# Designing a minibinder against a bacterial hydrolase

Target hydrolase: MDRKRVIYIDVDDTLIRTVGTTQIPMPASVDFVRRMHAAGHTLYCWSRGGGDYSRDVATSLGIADCFTGFLPKPDICLDDRGDKLLDYCDVILPSNAANH

Starting binder: NKKKEKKLKKLIKEHKLALKDMVEFYELALKNRGNSKLFKQNMKIIKKNIKPIEKMLKEVEKAGEDPELVKKVKKMIKEVKAQ

Predicted structure:
């Protein structure tokens, strides 16, 4: 690993697929989290459901120790780049997690 | 009844995705069986979901869809219950 990255990992439809009340782990994303942590990257888990929810799901999946922190997703971003604040960020869909 | 048929098709698709995810998660758990703590944790997650998975399997099988997935899920359920 030549450089450490900071990676934010979503919960719903990323780490878990919810069918009714059942939360099914999404294995490619779980594996991605473990691989990125093992590679020395810094990981944060975040959700519209909040930081406590993020922690609870990661704990239930046995990957909480891979994360530096658990955050809500923001409602407001005060940022000079405006709506382009993620332009320098690689955005990966969960369906492509196995390819990284 | 087109609305009802579309809703059922969407539900079956959701069930197939969940079944595929669980089979792959089980395969990942097996790859990690050398790590006893991790394996036990992953098996606990899988066992917790067996009854919901059986329900989803029943609906996919009834629809006559994806017989290879059905076969894999049945094999997984048998193996997990034998643990």
């Amino acid at each position: 690993m030549d450089r450490k990255r900071v990676i934010y990992i979503d919960v719903d439809d990323t780490l878990i697929r919810t069918v009714g009340t059942t939360q099914i782990p999404m294995p490619a994303s779980v594996d991605f989290v473990r691989r990125m942590h093992a590679a020395g990257h810094t990981l944060y888990c975040w959700s519209r459901g909040g930081g406590d929810y993020s922690r609870d799901v990661a704990t239930s999946l046995g990957i909480a120790d891979c994360f530096t922190g658990f955050l809500p997703k923001p409602d407001i971003c005060l940022d000079d780049r405006g709506d382009k604040l993620l332009d320098y960020c690689d955005v990966i869909l969960p369906s492509n997690a196995a390819n990284h | 009844n087109k609305k009802k048929e579309k809703k059922l098709k969407k539900l079956i698709k959701e069930h197939k995705l969940a079944l595929k995810d669980m089979v792959e998660f089980y395969e990942l758990a097996l790859k990690n069986r050398g790590n006893s703590k991790l394996f036990k944790q992953n098996m606990k997650i899988i066992k917790k979901n067996i009854k919901p998975i059986e329900k989803m399997l029943k609906e996919v099988e009834k629809a006559g869809e994806d017989p290879e997935l059905v076969k894999k899920v049945k094999k997984m359920i048998k193996e997990v219950k034998a643990q």

All structures and binding outcomes described here were computed predictions, not laboratory measurements.

## Polar side chains facing target G62 and R17

Swapping in Q41->N left predicted binding about level with the starting design, the first baseline. Q41, on the binder's second helix, lay against target G62, while the shorter asparagine only grazed target L61 and G62. Close contact there seemed to matter little, and Q41 stayed.

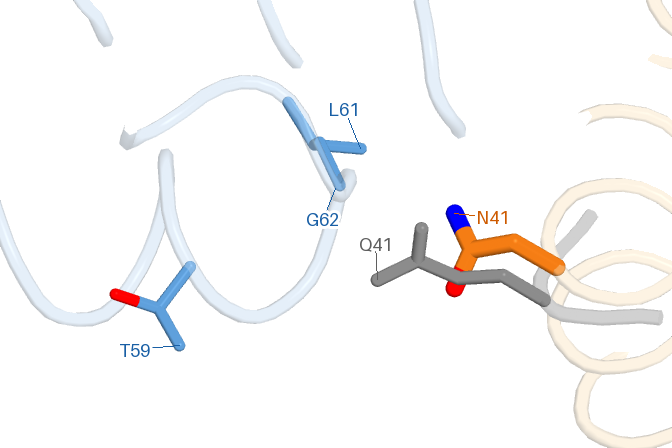
Binder Q41->N near target T59, L61 and G62, with the old side chain in gray, the new one in orange and target residues in blue. Here and below, any dashes link polar atoms that lie close in one sampled model; the text counts only contacts that most of the models share.

The D21->S mutant's predicted affinity fell sharply. D21, on the binder's first helix, had formed a salt bridge with target R17 and rested against target M26 and P27. Serine is shorter and uncharged, and the mutant could not be placed reliably on the target. The aspartate, a likely anchor, was retained.

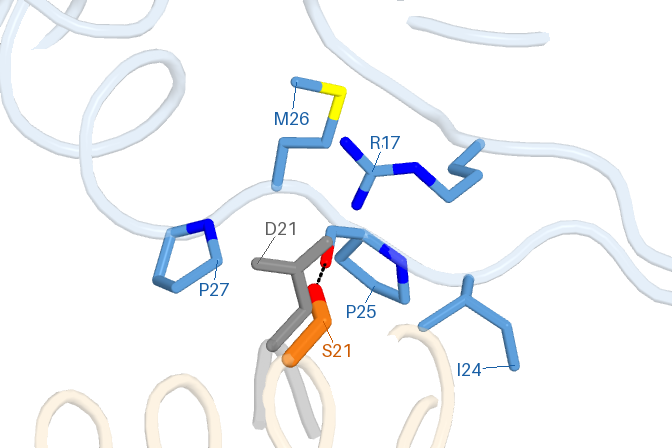
Binder D21->S near target R17, I24, P25, M26 and P27.

## The helical scaffold and the edge at target D31

After M76->F, the binder was predicted to hold the target more tightly, and this mutant became the baseline. Neither side chain at this third-helix position made steady contact with the target, but binder L28 gained a contact with target D31. The rigid aromatic ring may have helped indirectly, by adjusting how the helices sat together.

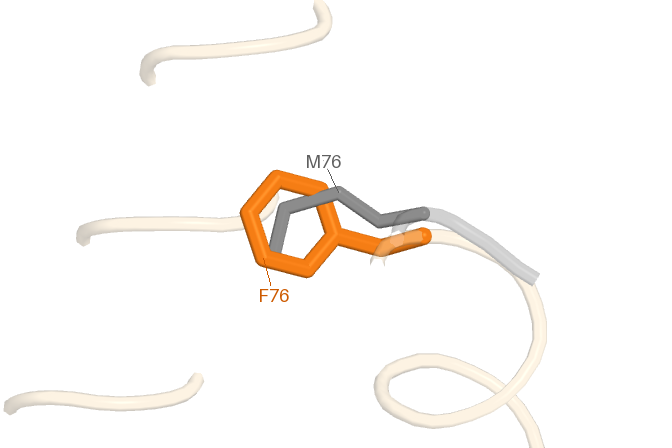
Binder M76->F, with no target residue close enough to be drawn.

Introducing N32->R gave a weaker predicted binder and was not kept. N32, on the first helix, had no steady partner, whereas arginine formed a salt bridge with target D31. Meanwhile, binder L28 traded its contact with D31 for one with target P27. An exposed charge pair competes with water, and this one may not have repaid the rearrangement.

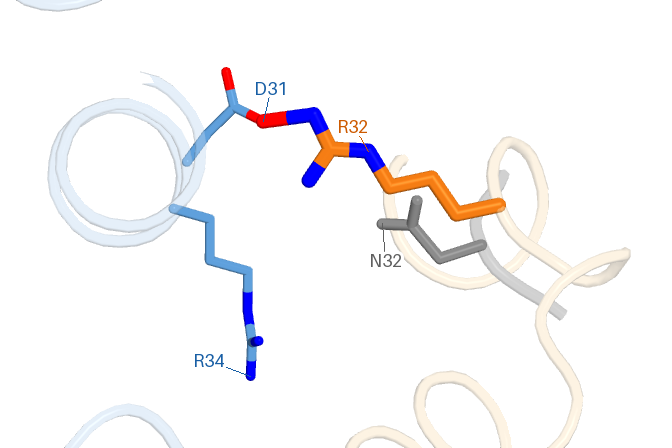
Binder N32->R near target D31 and R34.

The F39->S mutant's computed affinity dropped steeply, so F39 remained. Neither residue at this second-helix position steadily touched the target, yet binder L28 again lost target D31. Replacing a large hydrophobic ring with a small polar group plausibly undermined the packing that supported the binding face.

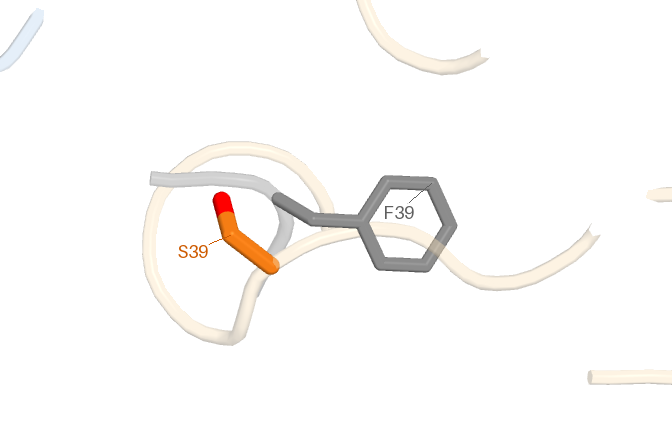
Binder F39->S, with no target residue close enough to be drawn.

## Packing along target T22 to P27

After L28->I, I45->V and E59->D together, the binder's modelled grip was looser than the baseline's, and the set was dropped. Binder I28 met target P27 instead of D31, and binder D21 lost its contact with target M26. On the second helix, V45 preserved the contacts with target P25 and L61, while position 59 still had no steady partner. Isoleucine branches nearer the backbone than leucine and might have fitted position 28 poorly, but no change was tested alone.

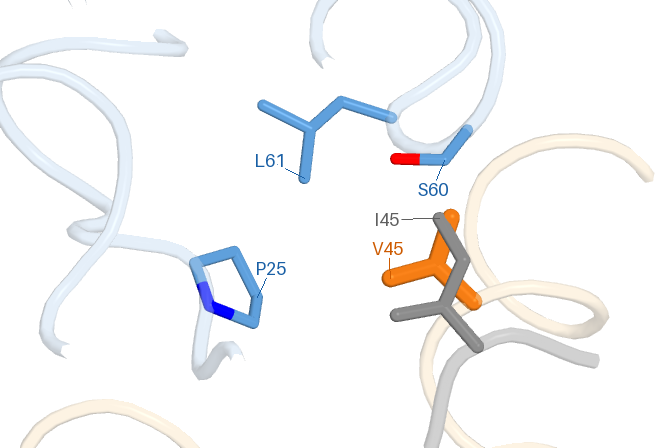
Binder I45->V near target P25, S60 and L61.

Combining H15->E, I45->V and I50->L left predicted binding much like the baseline's, which stayed in place. Position 15, on the first helix, skimmed target V19 with either side chain, and position 50, on the second, made no steady target contact. Binder V45 still met target P25 and L61, so the smaller hydrophobic residue appeared adequate. Binder I53 gained a contact with target I24, without evident net benefit.

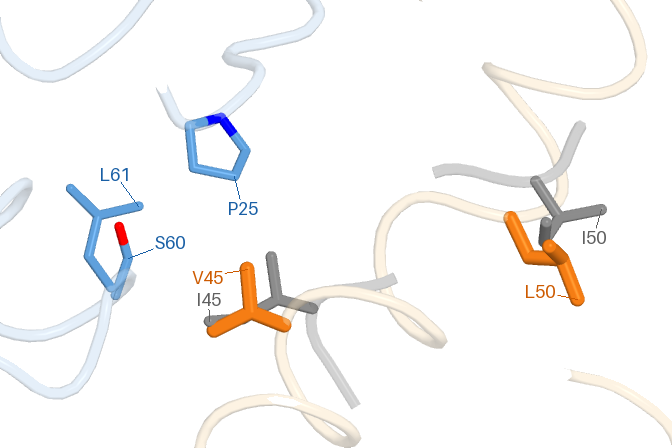
Binder I45->V and I50->L, with target P25, S60 and L61.

The mutant carrying H15->E, I45->V and N49->V had higher predicted affinity, and all three changes entered the baseline. On the second helix, N49 had touched target I24, whereas valine lay against both T22 and I24. Binder E15 and V45 kept the contacts of the residues they replaced, binder F25 gained target V30, and binder I53 again reached target I24.

The previous mutant shared the first two changes, which pointed to N49->V as the likely contributor: a nonpolar side chain should suit target I24 and the methyl group of target T22. That mutant also carried I50->L, however, so the comparison did not isolate it.

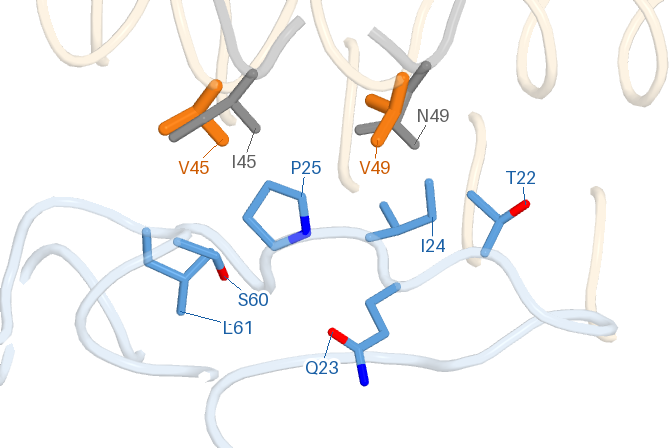
Binder I45->V and N49->V near target T22, Q23, I24, P25 and L61.

After L17->Q, A18->W and F25->M, the binder was expected to hold on far more loosely, and the set was discarded. These first-helix residues had all touched the target: L17 at R17, A18 at I24, and F25 at P25, P27 and V30. No dependable bound structure emerged for the mutant. Added polarity, added bulk or the missing phenyl ring could each have been responsible.

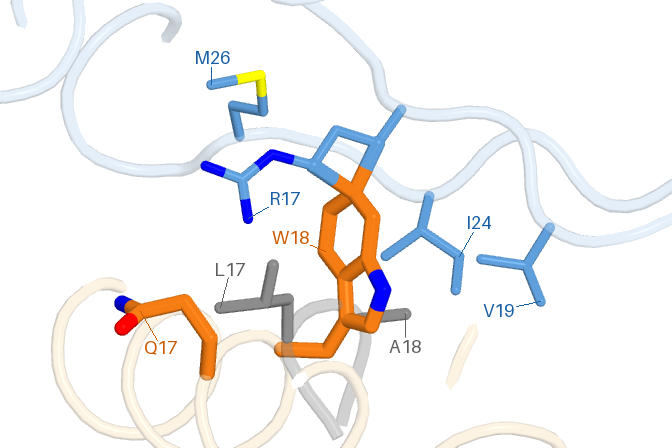
Binder A18->W and L17->Q near target R17, V19, I24 and M26.

Swapping in A18->I alone produced a much weaker predicted binder, so alanine stayed. Its methyl group had sat against target I24, and with isoleucine the binding arrangement became uncertain. Together with the tryptophan-containing mutant, this suggested a tight space where even a hydrophobic side chain had to be small.

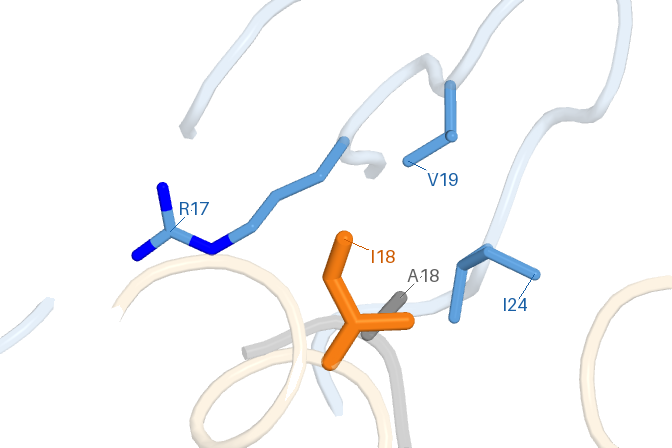
Binder A18->I near target R17, V19 and I24.

The P52->T mutant's predicted affinity decreased greatly, and proline was retained. Threonine still touched target T22, as proline had, but farther along the second helix I53 lost target I24 and M56 lost target T22. Proline often bends a helix, and here it may have angled those neighbours toward the target's strand.

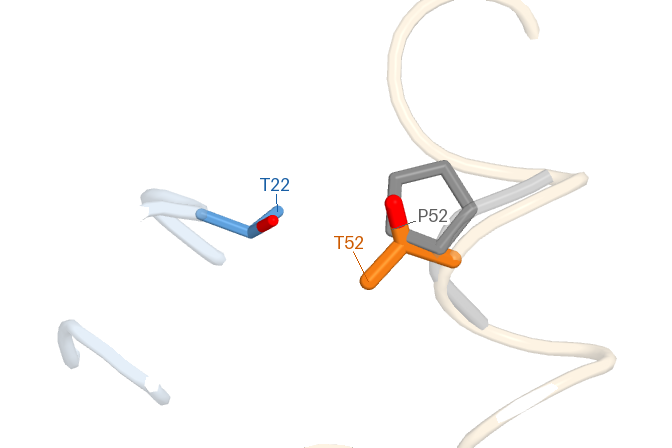
Binder P52->T near target T22.

After L17->Y, E24->Y and V49->T, the modelled hold was far looser than the baseline's, and none was carried forward. Binder Y17 and Y24 kept the existing contacts with target R17 and P27, respectively. Binder T49, however, gave up target T22 and I24 and only brushed Q23. Binder D21 also lost target M26, and binder I53 lost target I24. Threonine resembles valine with a hydroxyl in place of a methyl, so the result fitted a nonpolar preference at position 49, though the tyrosines may have contributed.

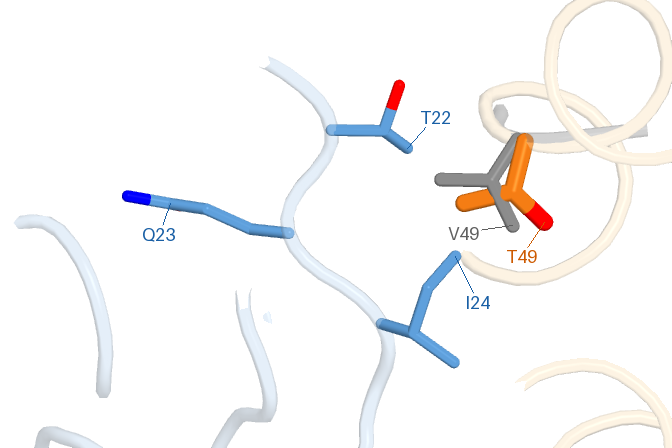
Binder V49->T near target T22, Q23 and I24.

## Across the face, from target R34 to R17

Putting in L28->Y made predicted binding much weaker, and leucine stayed. Tyrosine kept the contact with target D31 and added a hydrogen bond to target R34. The contacts did not explain the loss, a reminder that an extra hydrogen bond need not improve a design.

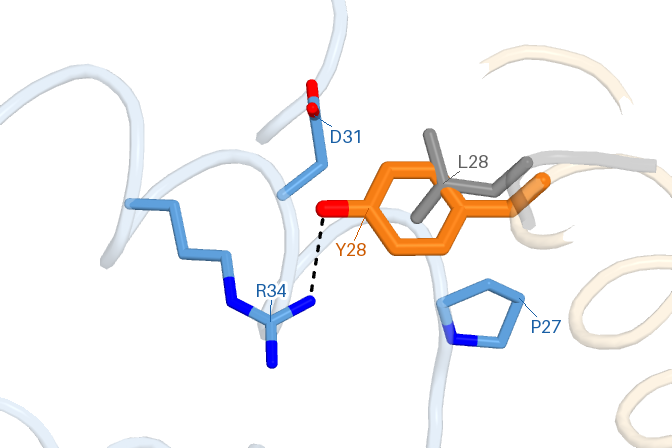
Binder L28->Y near target P27, D31 and R34.

With M22->A, N42->D and M56->A, computed affinity was roughly maintained, and the baseline did not change. Binder M22 had lain against target I24 and P25, but alanine scarcely reached I24. Binder M56 had covered target V19, T22 and I24, where alanine made no steady contact. On the second helix, position 42 exchanged a hydrogen bond to target R34 for a salt bridge. Elsewhere, binder L28 gained target P27 and binder A18 lost target I24. The new charge pair might have offset the lost packing.

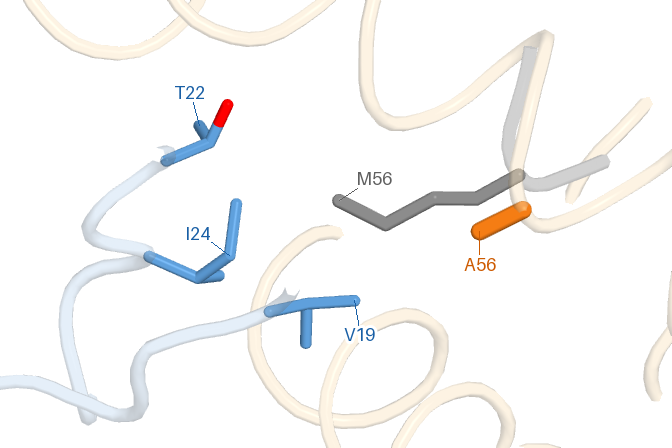
Binder M56->A near target V19, T22 and I24.

After D21->P, the binder was predicted to hold on far more loosely, and the change was rejected. Proline lost the salt bridge to target R17 and the contact with M26, and only grazed P27. The whole binder shifted: its F25 left target P25 and V30 for A28 and D31, while its M22 gained target P27 and its E24 lost it. Proline can distort a helix, but the similar result with serine suggested that the missing carboxylate mattered.

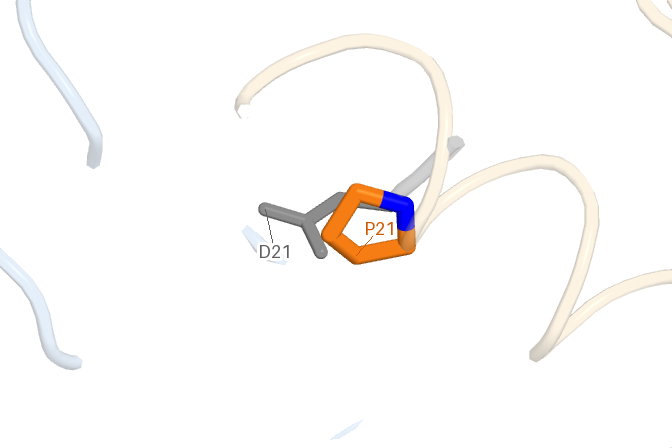
Binder D21->P, with the old binder laid onto the new pose and no target residue close enough to be drawn.

Swapping in N42->D by itself gave a stronger predicted binder, which became the baseline. The hydrogen bond to target R34 again became a salt bridge, this time with no other contact changes. Aspartate has nearly the shape of asparagine, so it probably added attraction without disturbing the fit. In hindsight, the two methionine-to-alanine changes had together cancelled this benefit.

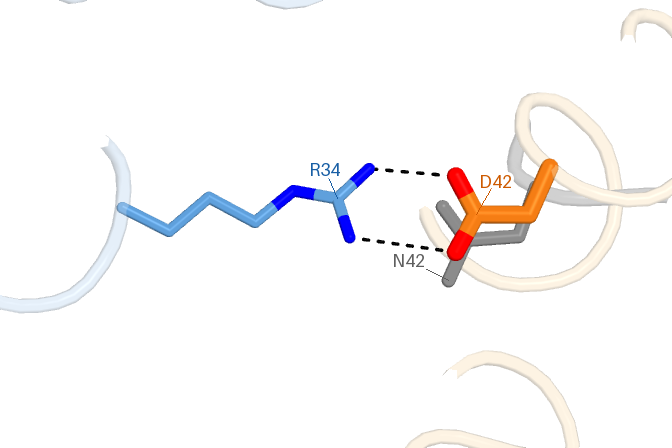
Binder N42->D near target R34.

## The face of the binder's second helix

The V49->I mutant's predicted affinity was about unchanged, and valine remained. Isoleucine touched target T22 and I24 just as valine had, although binder I53 lost target I24. The site seemed to tolerate a slightly larger hydrophobic residue without rewarding it.

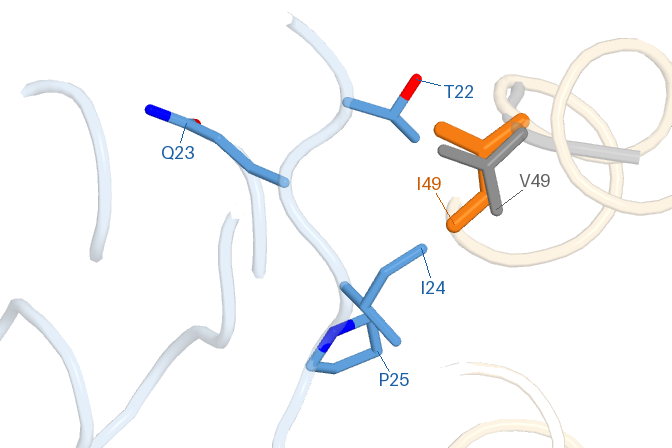
Binder V49->I near target T22, Q23, I24 and P25.

After D42->E, the computed hold was looser than the baseline's, so aspartate stayed. The salt bridge to target R34 survived, but binder L28 lost target D31. Since the charge was the same, glutamate's extra length and flexibility probably suited the spacing less well.

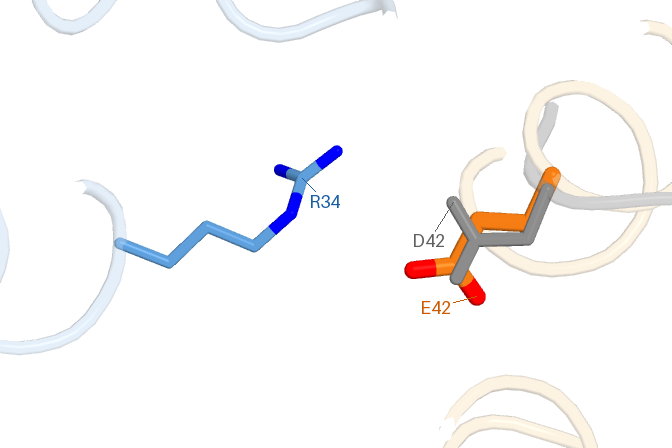
Binder D42->E near target R34.

Introducing Q41->V left the binder predicted to bind much like the baseline, and it was not adopted. Glutamine's contact with target G62 gave way to a faint touch on L61 and G62. As with asparagine earlier, this binder position appeared permissive.

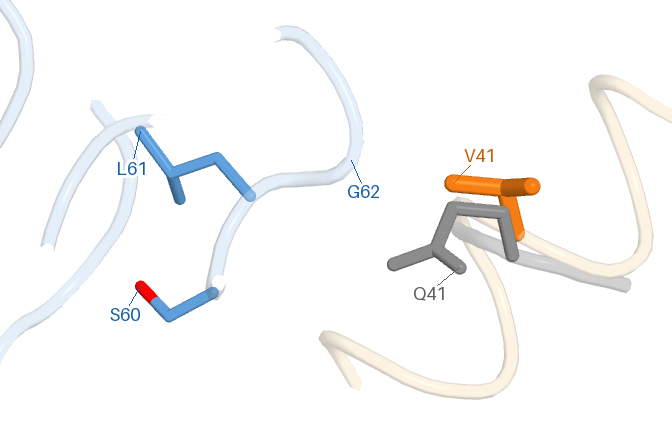
Binder Q41->V near target S60, L61 and G62.

## The whole interface

The best design carried H15->E, N42->D, I45->V, N49->V and M76->F. It was predicted to bind far better than the starting design, with a confidently modelled interface.

Final binder: NKKKEKKLKKLIKEEKLALKDMVEFYELALKNRGNSKLFKQDMKVIKKVIKPIEKMLKEVEKAGEDPELVKKVKKFIKEVKAQ

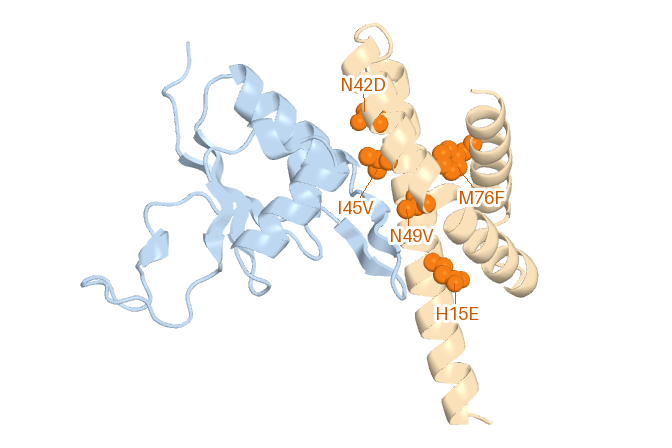
The final complex, with the target in pale blue, the binder in pale orange and side chains that differ from the start as orange spheres.

The predictions favored a largely hydrophobic face with two aspartates, binder D21 paired with target R17 and binder D42 with target R34. On the first helix, they favored a small A18 against target I24 and a leucine at position 28 against target D31. Binder M22 and F25 covered target I24, P25, P27 and V30, though neither was changed alone.

On the second helix, the favored design placed valine or isoleucine at position 45 against target P25 and L61, and at position 49 against target T22 and I24. Binder P52, I53 and M56 continued the packing along the target's strand. Away from the target, phenylalanine was favored at binder positions 39 and 76, while position 41 accepted both alternatives tried.

The predictions argued against removing the binder's charge at 21, enlarging 18, lengthening 42, replacing F39 or P52, and probably against a polar residue at 49. They also disfavored arginine at 32 and tyrosine at 28, even though each made a new polar contact with the target.